Student: A methionine sits on the helical face that this nanobody is modelled against. The target is a Gemmatimonadaceae bacterium protein containing a signal transduction histidine kinase dimerisation/phosphoacceptor domain.

Target: MVDSRNDESAGDCEERIAKFQQLAARLQHDINSPLTALLAEAQMLALDERLPEVHSADVEQIVELARRVAAVVRELDSLRGEVAPA

Starting nanobody: QVQLVESGGGLVQAGGSLRLSCTASGRTDSIIAVAWFRQAPGKERDRVSAIIFVNSRTWYHDSVKGRFTISRDNAKNTVYLQMNSLKPEDTAVYYCAALALENGLLDNLVWYWGQGTQVTVSS

Predicted complex (target, then binder):
Amino acid sequence: MVDSRNDESAGDCEERIAKFQQLAARLQHDINSPLTALLAEAQMLALDERLPEVHSADVEQIVELARRVAAVVRELDSLRGEVAPA
Amino acid sequence: QVQLVESGGGLVQAGGSLRLSCTASGRTDSIIAVAWFRQAPGKERDRVSAIIFVNSRTWYHDSVKGRFTISRDNAKNTVYLQMNSLKPEDTAVYYCAALALENGLLDNLVWYWGQGTQVTVSS
Repeated sequence: MVDSRNDESAGDCEERIAKFQQLAARLQHDINSPLTALLAEAQMLALDERLPEVHSADVEQIVELARRVAAVVRELDSLRGEVAPA
Repeated sequence: QVQLVESGGGLVQAGGSLRLSCTASGRTDSIIAVAWFRQAPGKERDRVSAIIFVNSRTWYHDSVKGRFTISRDNAKNTVYLQMNSLKPEDTAVYYCAALALENGLLDNLVWYWGQGTQVTVSS
């Protein structure tokens, strides 16, 4: 007996999984774009000979924090990268 | 791995113009920013200009603002430095440097350097 509330099929489950994977990819792109600019700006500042040495540690901390965010966002690769996008 | 080759240097009279090119090869899709540096004999290397690829933001040293323009041709994997109103104090070896992702990872960035091109501005 088929329950009308559970009218979903294996195809419906596959479609929902694909939608979650598409959302994960979009979020990664939306976060990684400004994060790329942040890292580039910080690295360019770190190379500027006019940066006072007292602030070099602050720039390095900004870079490290941005790298940690990138690593967290990359965890979404493991959730989506094992299945081809729908 | 990224390789950079500068070109377009030479001898020019004061007030003249040159356009430098920095052409990238190898993992060019990994590059996120390019900067131009210059070094005159007996002087430290100065950052002249830079461009960040994702947002096309540019930066210029105060001594070159309004005279130099950095631009990018993504199809040719080339960054240009248009140098106008050149002065004898612009005489230097000009280097390009690229900031690139190692293995596509934002948490692993590496700088690559070209070999340099001579610019000589005579009075």

What surrounds that methionine?

Tutor: Target M44 meets binder A35, R47, A50 and W111, numbering each chain sequentially, without an antibody scheme. Nearby, CDR2 covers target S33 to E41, while CDR3 reaches target R67 and R74. Every structure and binding effect here comes from computation, not experiment.

Student: Each step alters the best design so far, the parent. Is the swap V54L bad news for binding?

Tutor: Yes, it is predicted to be. In CDR2, V54 rests against target S33, T36 and A37, whereas leucine keeps only S33. Binder L105 also changes partners, and L106 loses target N32 and L35. Leucine's shape probably fits these small residues poorly.

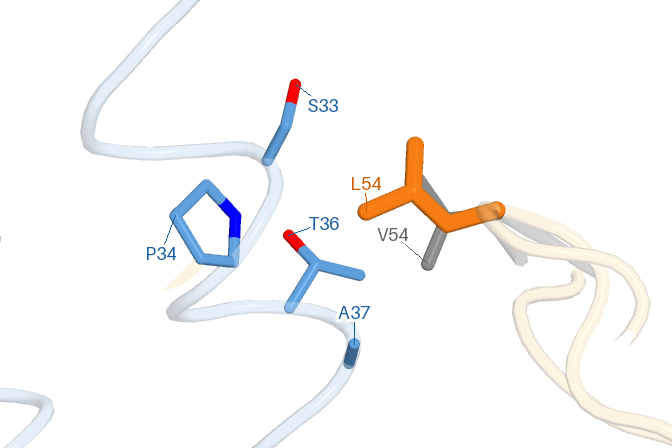
V54L beside target S33, P34, T36 and A37, with the old side chain gray, the new orange and the target blue. Throughout, dashed lines are the polar contacts of just the one model drawn; the text counts only contacts that most of the models share.

Student: Explain briefly how R57S changes binding.

Tutor: It leaves predicted binding about as is. Serine gives up this CDR2 arginine's salt bridge to target E41, suggesting that the bridge contributes little.

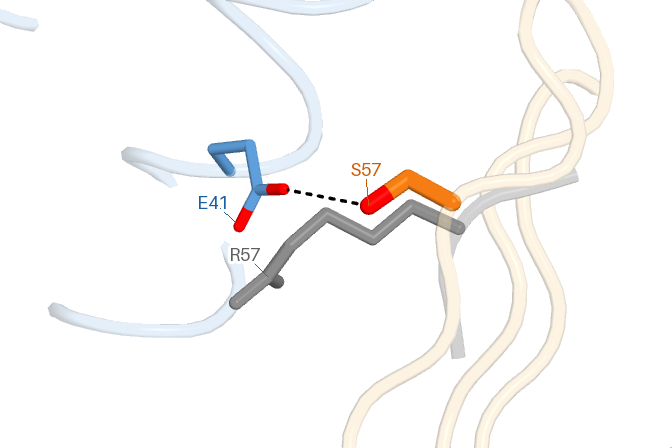
R57S near target E41.

Student: Is complex formation favoured or disfavoured by R57K?

Tutor: Neither, in the model. Lysine preserves the positive charge and the bridge to target E41, with no evident advantage. A tie leaves the parent in place.

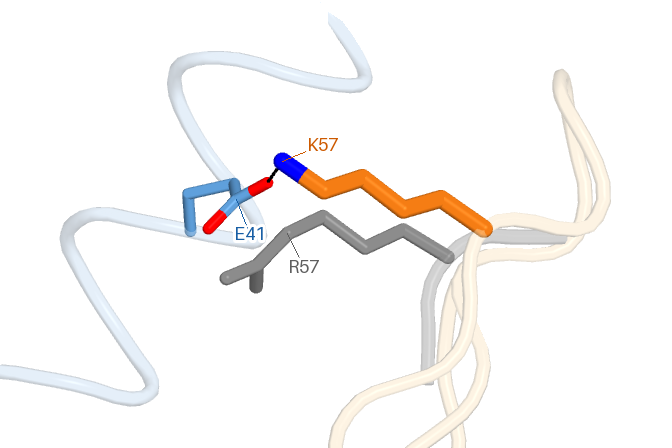
R57K near target E41.

Student: Should V34Y go into affinity maturation?

Tutor: It is optional; computed binding seems unaffected. Both valine and tyrosine at this CDR1 position only graze target M44, so the ring apparently finds nothing more to grip.

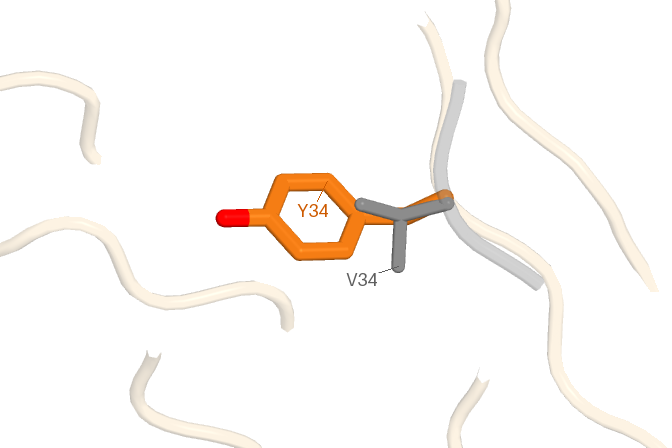
V34Y, with no target residue close enough to draw.

Student: Is V54I bad news?

Tutor: Neither good nor bad, by prediction. Isoleucine loses target T36 but keeps S33 and A37. Like valine, and unlike leucine, it branches next to the backbone, which may preserve the fit.

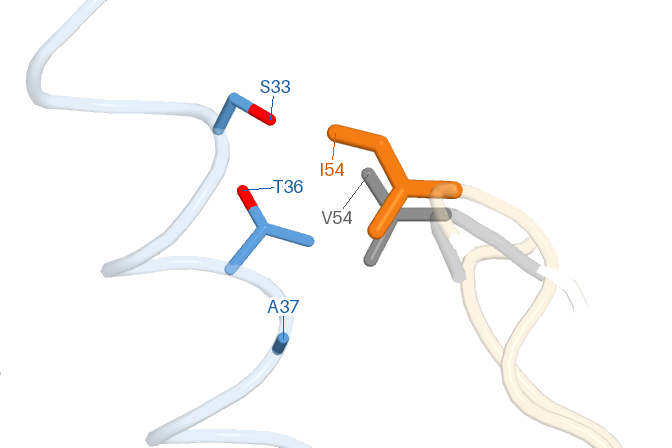
V54I beside target S33, T36 and A37.

Student: How does I52T change binding?

Tutor: It erodes predicted binding. I52 in CDR2 lies against target A37, A40 and E41, while threonine merely brushes A40, E41 and M44. A smaller, more polar side chain probably leaves the alanine patch poorly covered.

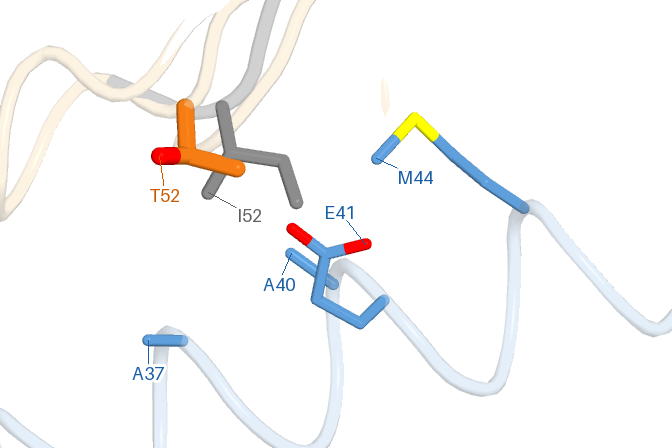
I52T with target A37, A40, E41 and M44.

Student: Does R57N favour or disfavour the complex?

Tutor: Neither; modelled formation is about the same. Neutral asparagine hardly reaches target E41, so again the salt bridge looks dispensable.

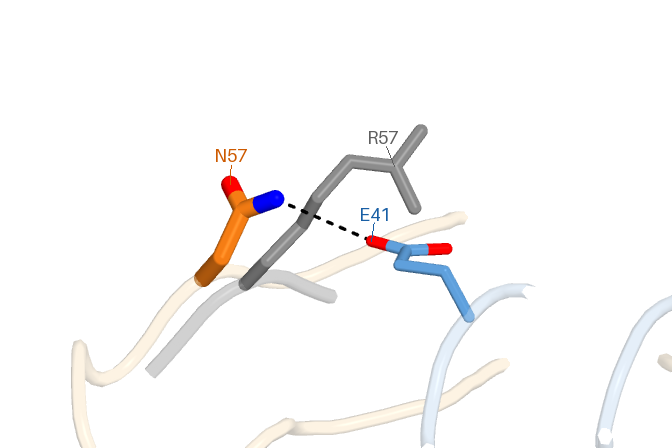
R57N near target E41.

Student: Does V54Y belong in a maturation round?

Tutor: No; it is expected to undermine binding. Of valine's target partners, tyrosine retains only A37, and the nanobody shifts. Binder R47 trades packing against target M44 for L47, binder I52 gains M44, and binder L99 loses target A40. The ring may be too bulky for the original seating.

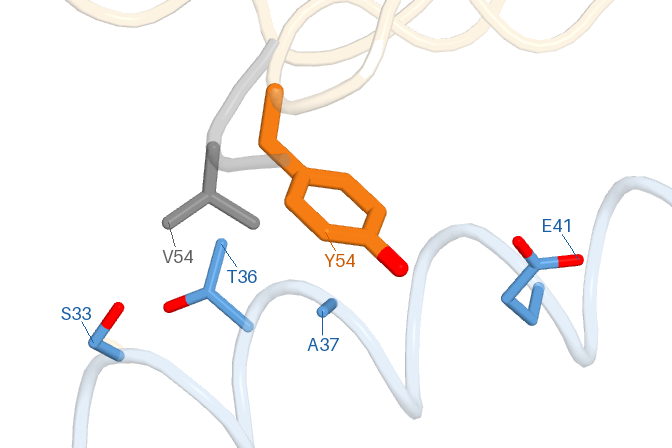
V54Y with target S33, T36, A37 and E41.

Student: Would N55H be bad news for binding?

Tutor: No, the prediction is much the same. Asparagine and histidine both just skim target A37, so this CDR2 position seems peripheral.

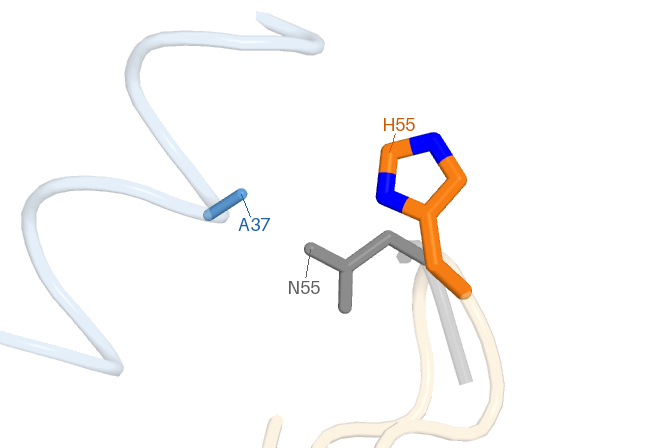
N55H near target A37.

Student: What does R57Q do?

Tutor: It leaves computed binding essentially unchanged. Glutamine also lets go of target E41. Perhaps the cost of drawing charged groups out of water offsets much of that salt bridge's attraction.

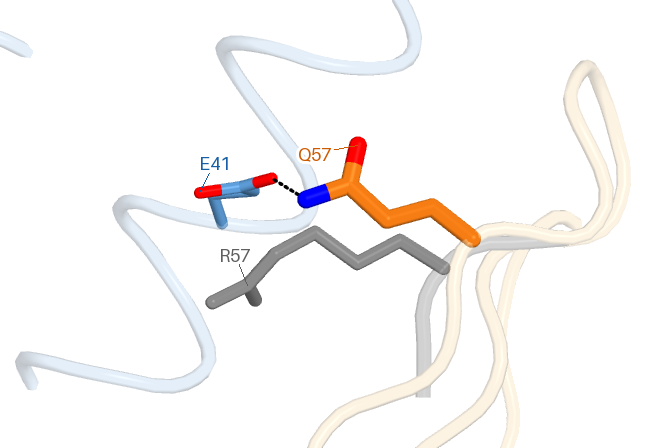
R57Q near target E41.

Student: Is the complex favoured or disfavoured by L105M?

Tutor: Neither, as modelled. In CDR3, methionine leans on target R74 just as leucine does, one greasy side chain apparently standing in for another.

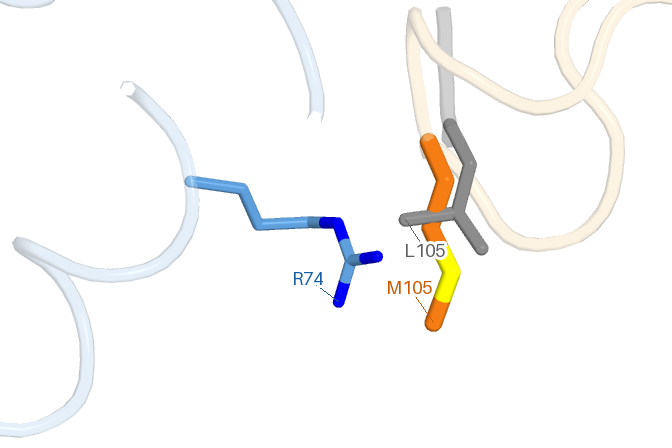
L105M beside target R74.

Student: Should I32W go forward for maturation?

Tutor: No; predicted binding is far worse. I32 in CDR1 sits against target T36, but with tryptophan the nanobody cannot be placed reliably. Crowding by the large ring is plausible, though there are no trustworthy new contacts to confirm it.

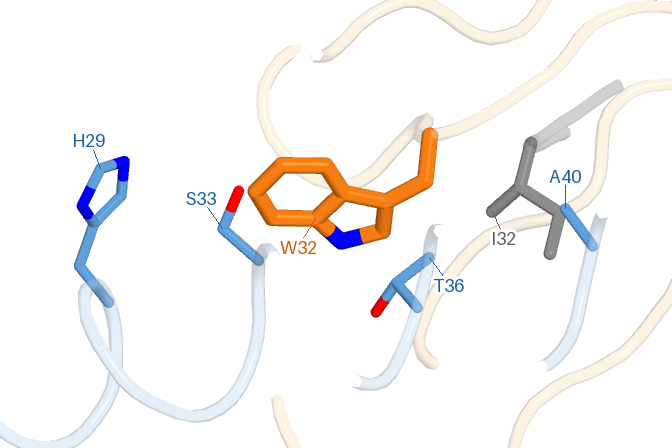
I32W with target H29, S33, T36 and A40.

Student: Is L109T bad news for the binder?

Tutor: No, it is good news for predicted binding, and T109 enters the parent. Leucine at this CDR3 position nestles against target L39 and Q43. Threonine instead hydrogen-bonds to target Q43 and R67. Its hydroxyl probably suits those polar neighbours well enough to outweigh the lost hydrophobic contact.

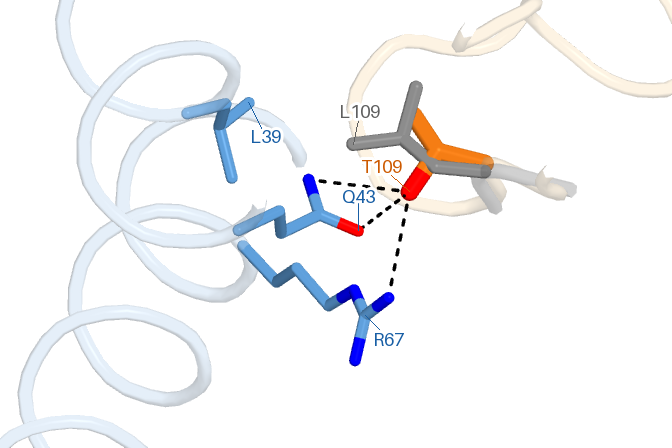
L109T among target L39, Q43 and R67.

Student: How does L106F change binding in that new parent?

Tutor: It weakens binding in the model. L106 in CDR3 fits among target N32, L35, T36, L39 and A70. Phenylalanine keeps all but L35. Both are hydrophobic, so the likely issue is shape: a flat, rigid ring may settle less well there.

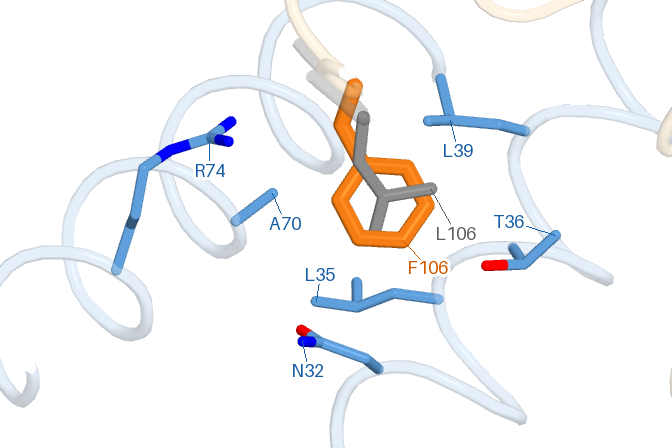
L106F among target N32, L35, T36, L39, A70 and R74.

Student: Does L105K favour or disfavour complex formation?

Tutor: Neither, the prediction says. Lysine still lies along target R74, now bringing like charges close, while binder R57 gains packing against target E41. Lysine's carbon chain may replace leucine's well enough for the charge to be tolerated.

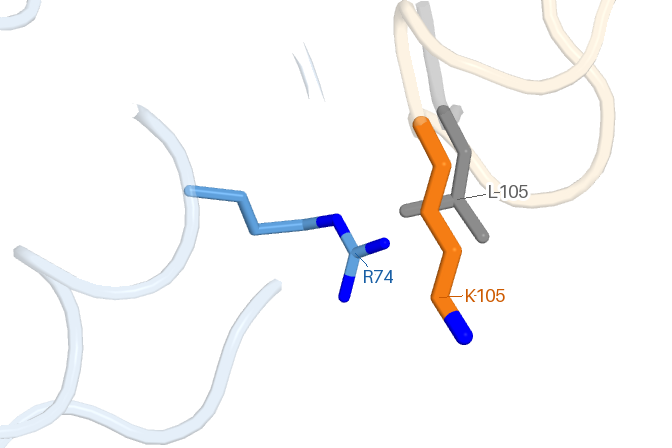
L105K beside target R74.

Student: Should D107E go into the maturation round?

Tutor: Yes; it is predicted to boost binding, and joins T109 in the parent. Aspartate here in CDR3 already touches target R67 and forms a salt bridge with R74. Glutamate keeps both, adds packing against target A71 and R74, and makes a backbone hydrogen bond to R67. The charge is unchanged, so the extra reach probably explains the gain.

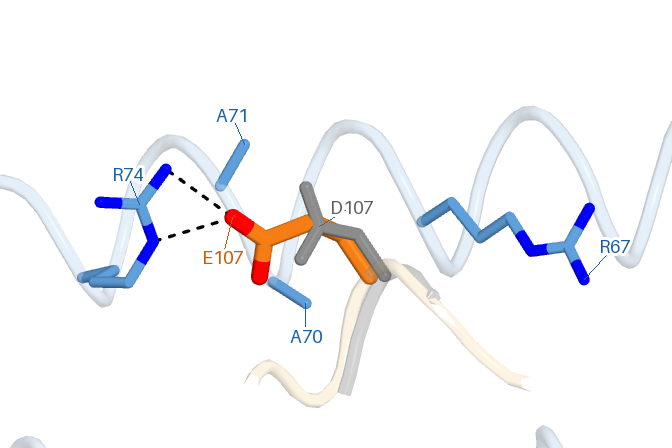
D107E with target R67, A70, A71 and R74.

Student: Is L106N bad news at this step?

Tutor: Yes, computed binding falls. Asparagine loses target N32, T36 and L39, keeps A70, and picks up A71 and a hydrogen bond to R74. Binder L105 moves from R74 to N32 and T36, binder I32 gains target A40, and binder E107 loses its packing against R67 and A71. The new contacts apparently cannot replace leucine as the loop's hydrophobic anchor.

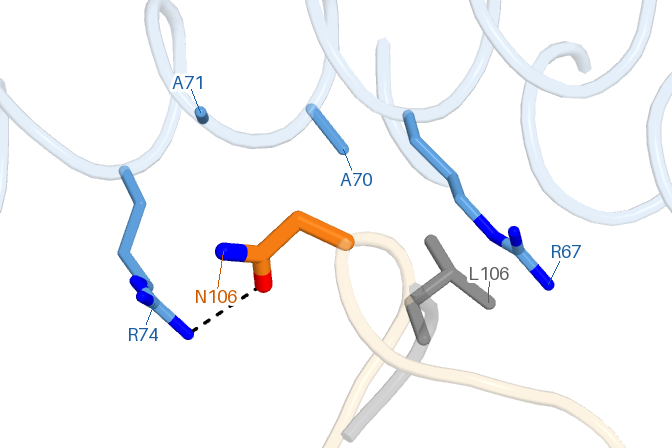
L106N near target R67, A70, A71 and R74, with the old binder laid onto the new pose.

Student: Explain briefly what A35Q does to binding.

Tutor: It boosts predicted binding and is kept in the parent. Both alanine and glutamine at this CDR1 position contact target M44. Elsewhere, binder I52 now reaches M44, and binder R47 gains a backbone hydrogen bond to target E49. The longer side chain may help its neighbours settle around the methionine, although its own contacts do not explain the gain.

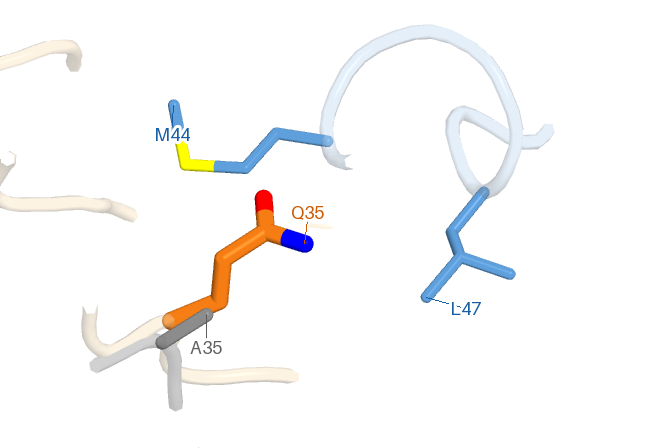
A35Q beside target M44 and L47.

Student: Which design comes out best overall?

Tutor: A35Q+D107E+L109T, which is predicted to bind far better than the start and has a confidently modelled interface.

Its sequence: QVQLVESGGGLVQAGGSLRLSCTASGRTDSIIAVQWFRQAPGKERDRVSAIIFVNSRTWYHDSVKGRFTISRDNAKNTVYLQMNSLKPEDTAVYYCAALALENGLLENTVWYWGQGTQVTVSS

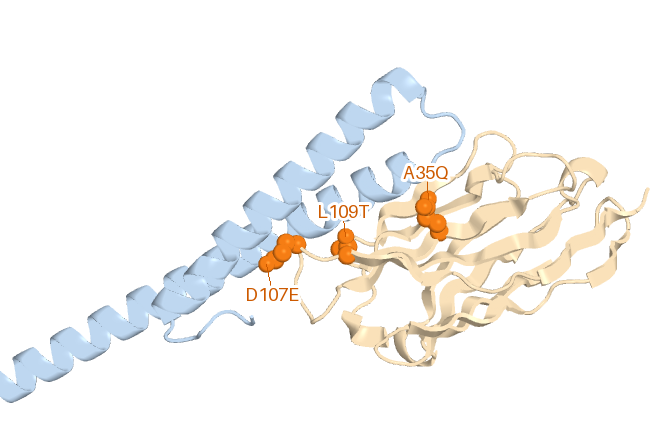
The final complex, with the target pale blue, the binder pale orange and side chains differing from the start as orange spheres.

Student: So what does this target want from a binder?

Tutor: The predictions favour well-fitted aliphatic side chains against the helices: binder L106 between target L39 and A70, I52 over target A40, and valine or isoleucine at binder position 54, spanning target S33 and A37. Around target M44 they favour binder Q35, alongside R47, A50 and W111, whose individual contributions are untested.

Polar groups are favoured where CDR3 meets target Q43, R67 and R74: threonine at 109 for hydrogen bonds, and glutamate at 107 for negative charge with reach. Binder positions 34, 55, 57 and 105 tolerate the swaps tried, even the loss of a salt bridge at 57. The predictions argue against small polar replacements at binder positions 52 and 106, leucine or tyrosine at 54, phenylalanine at 106 and, above all, tryptophan at 32.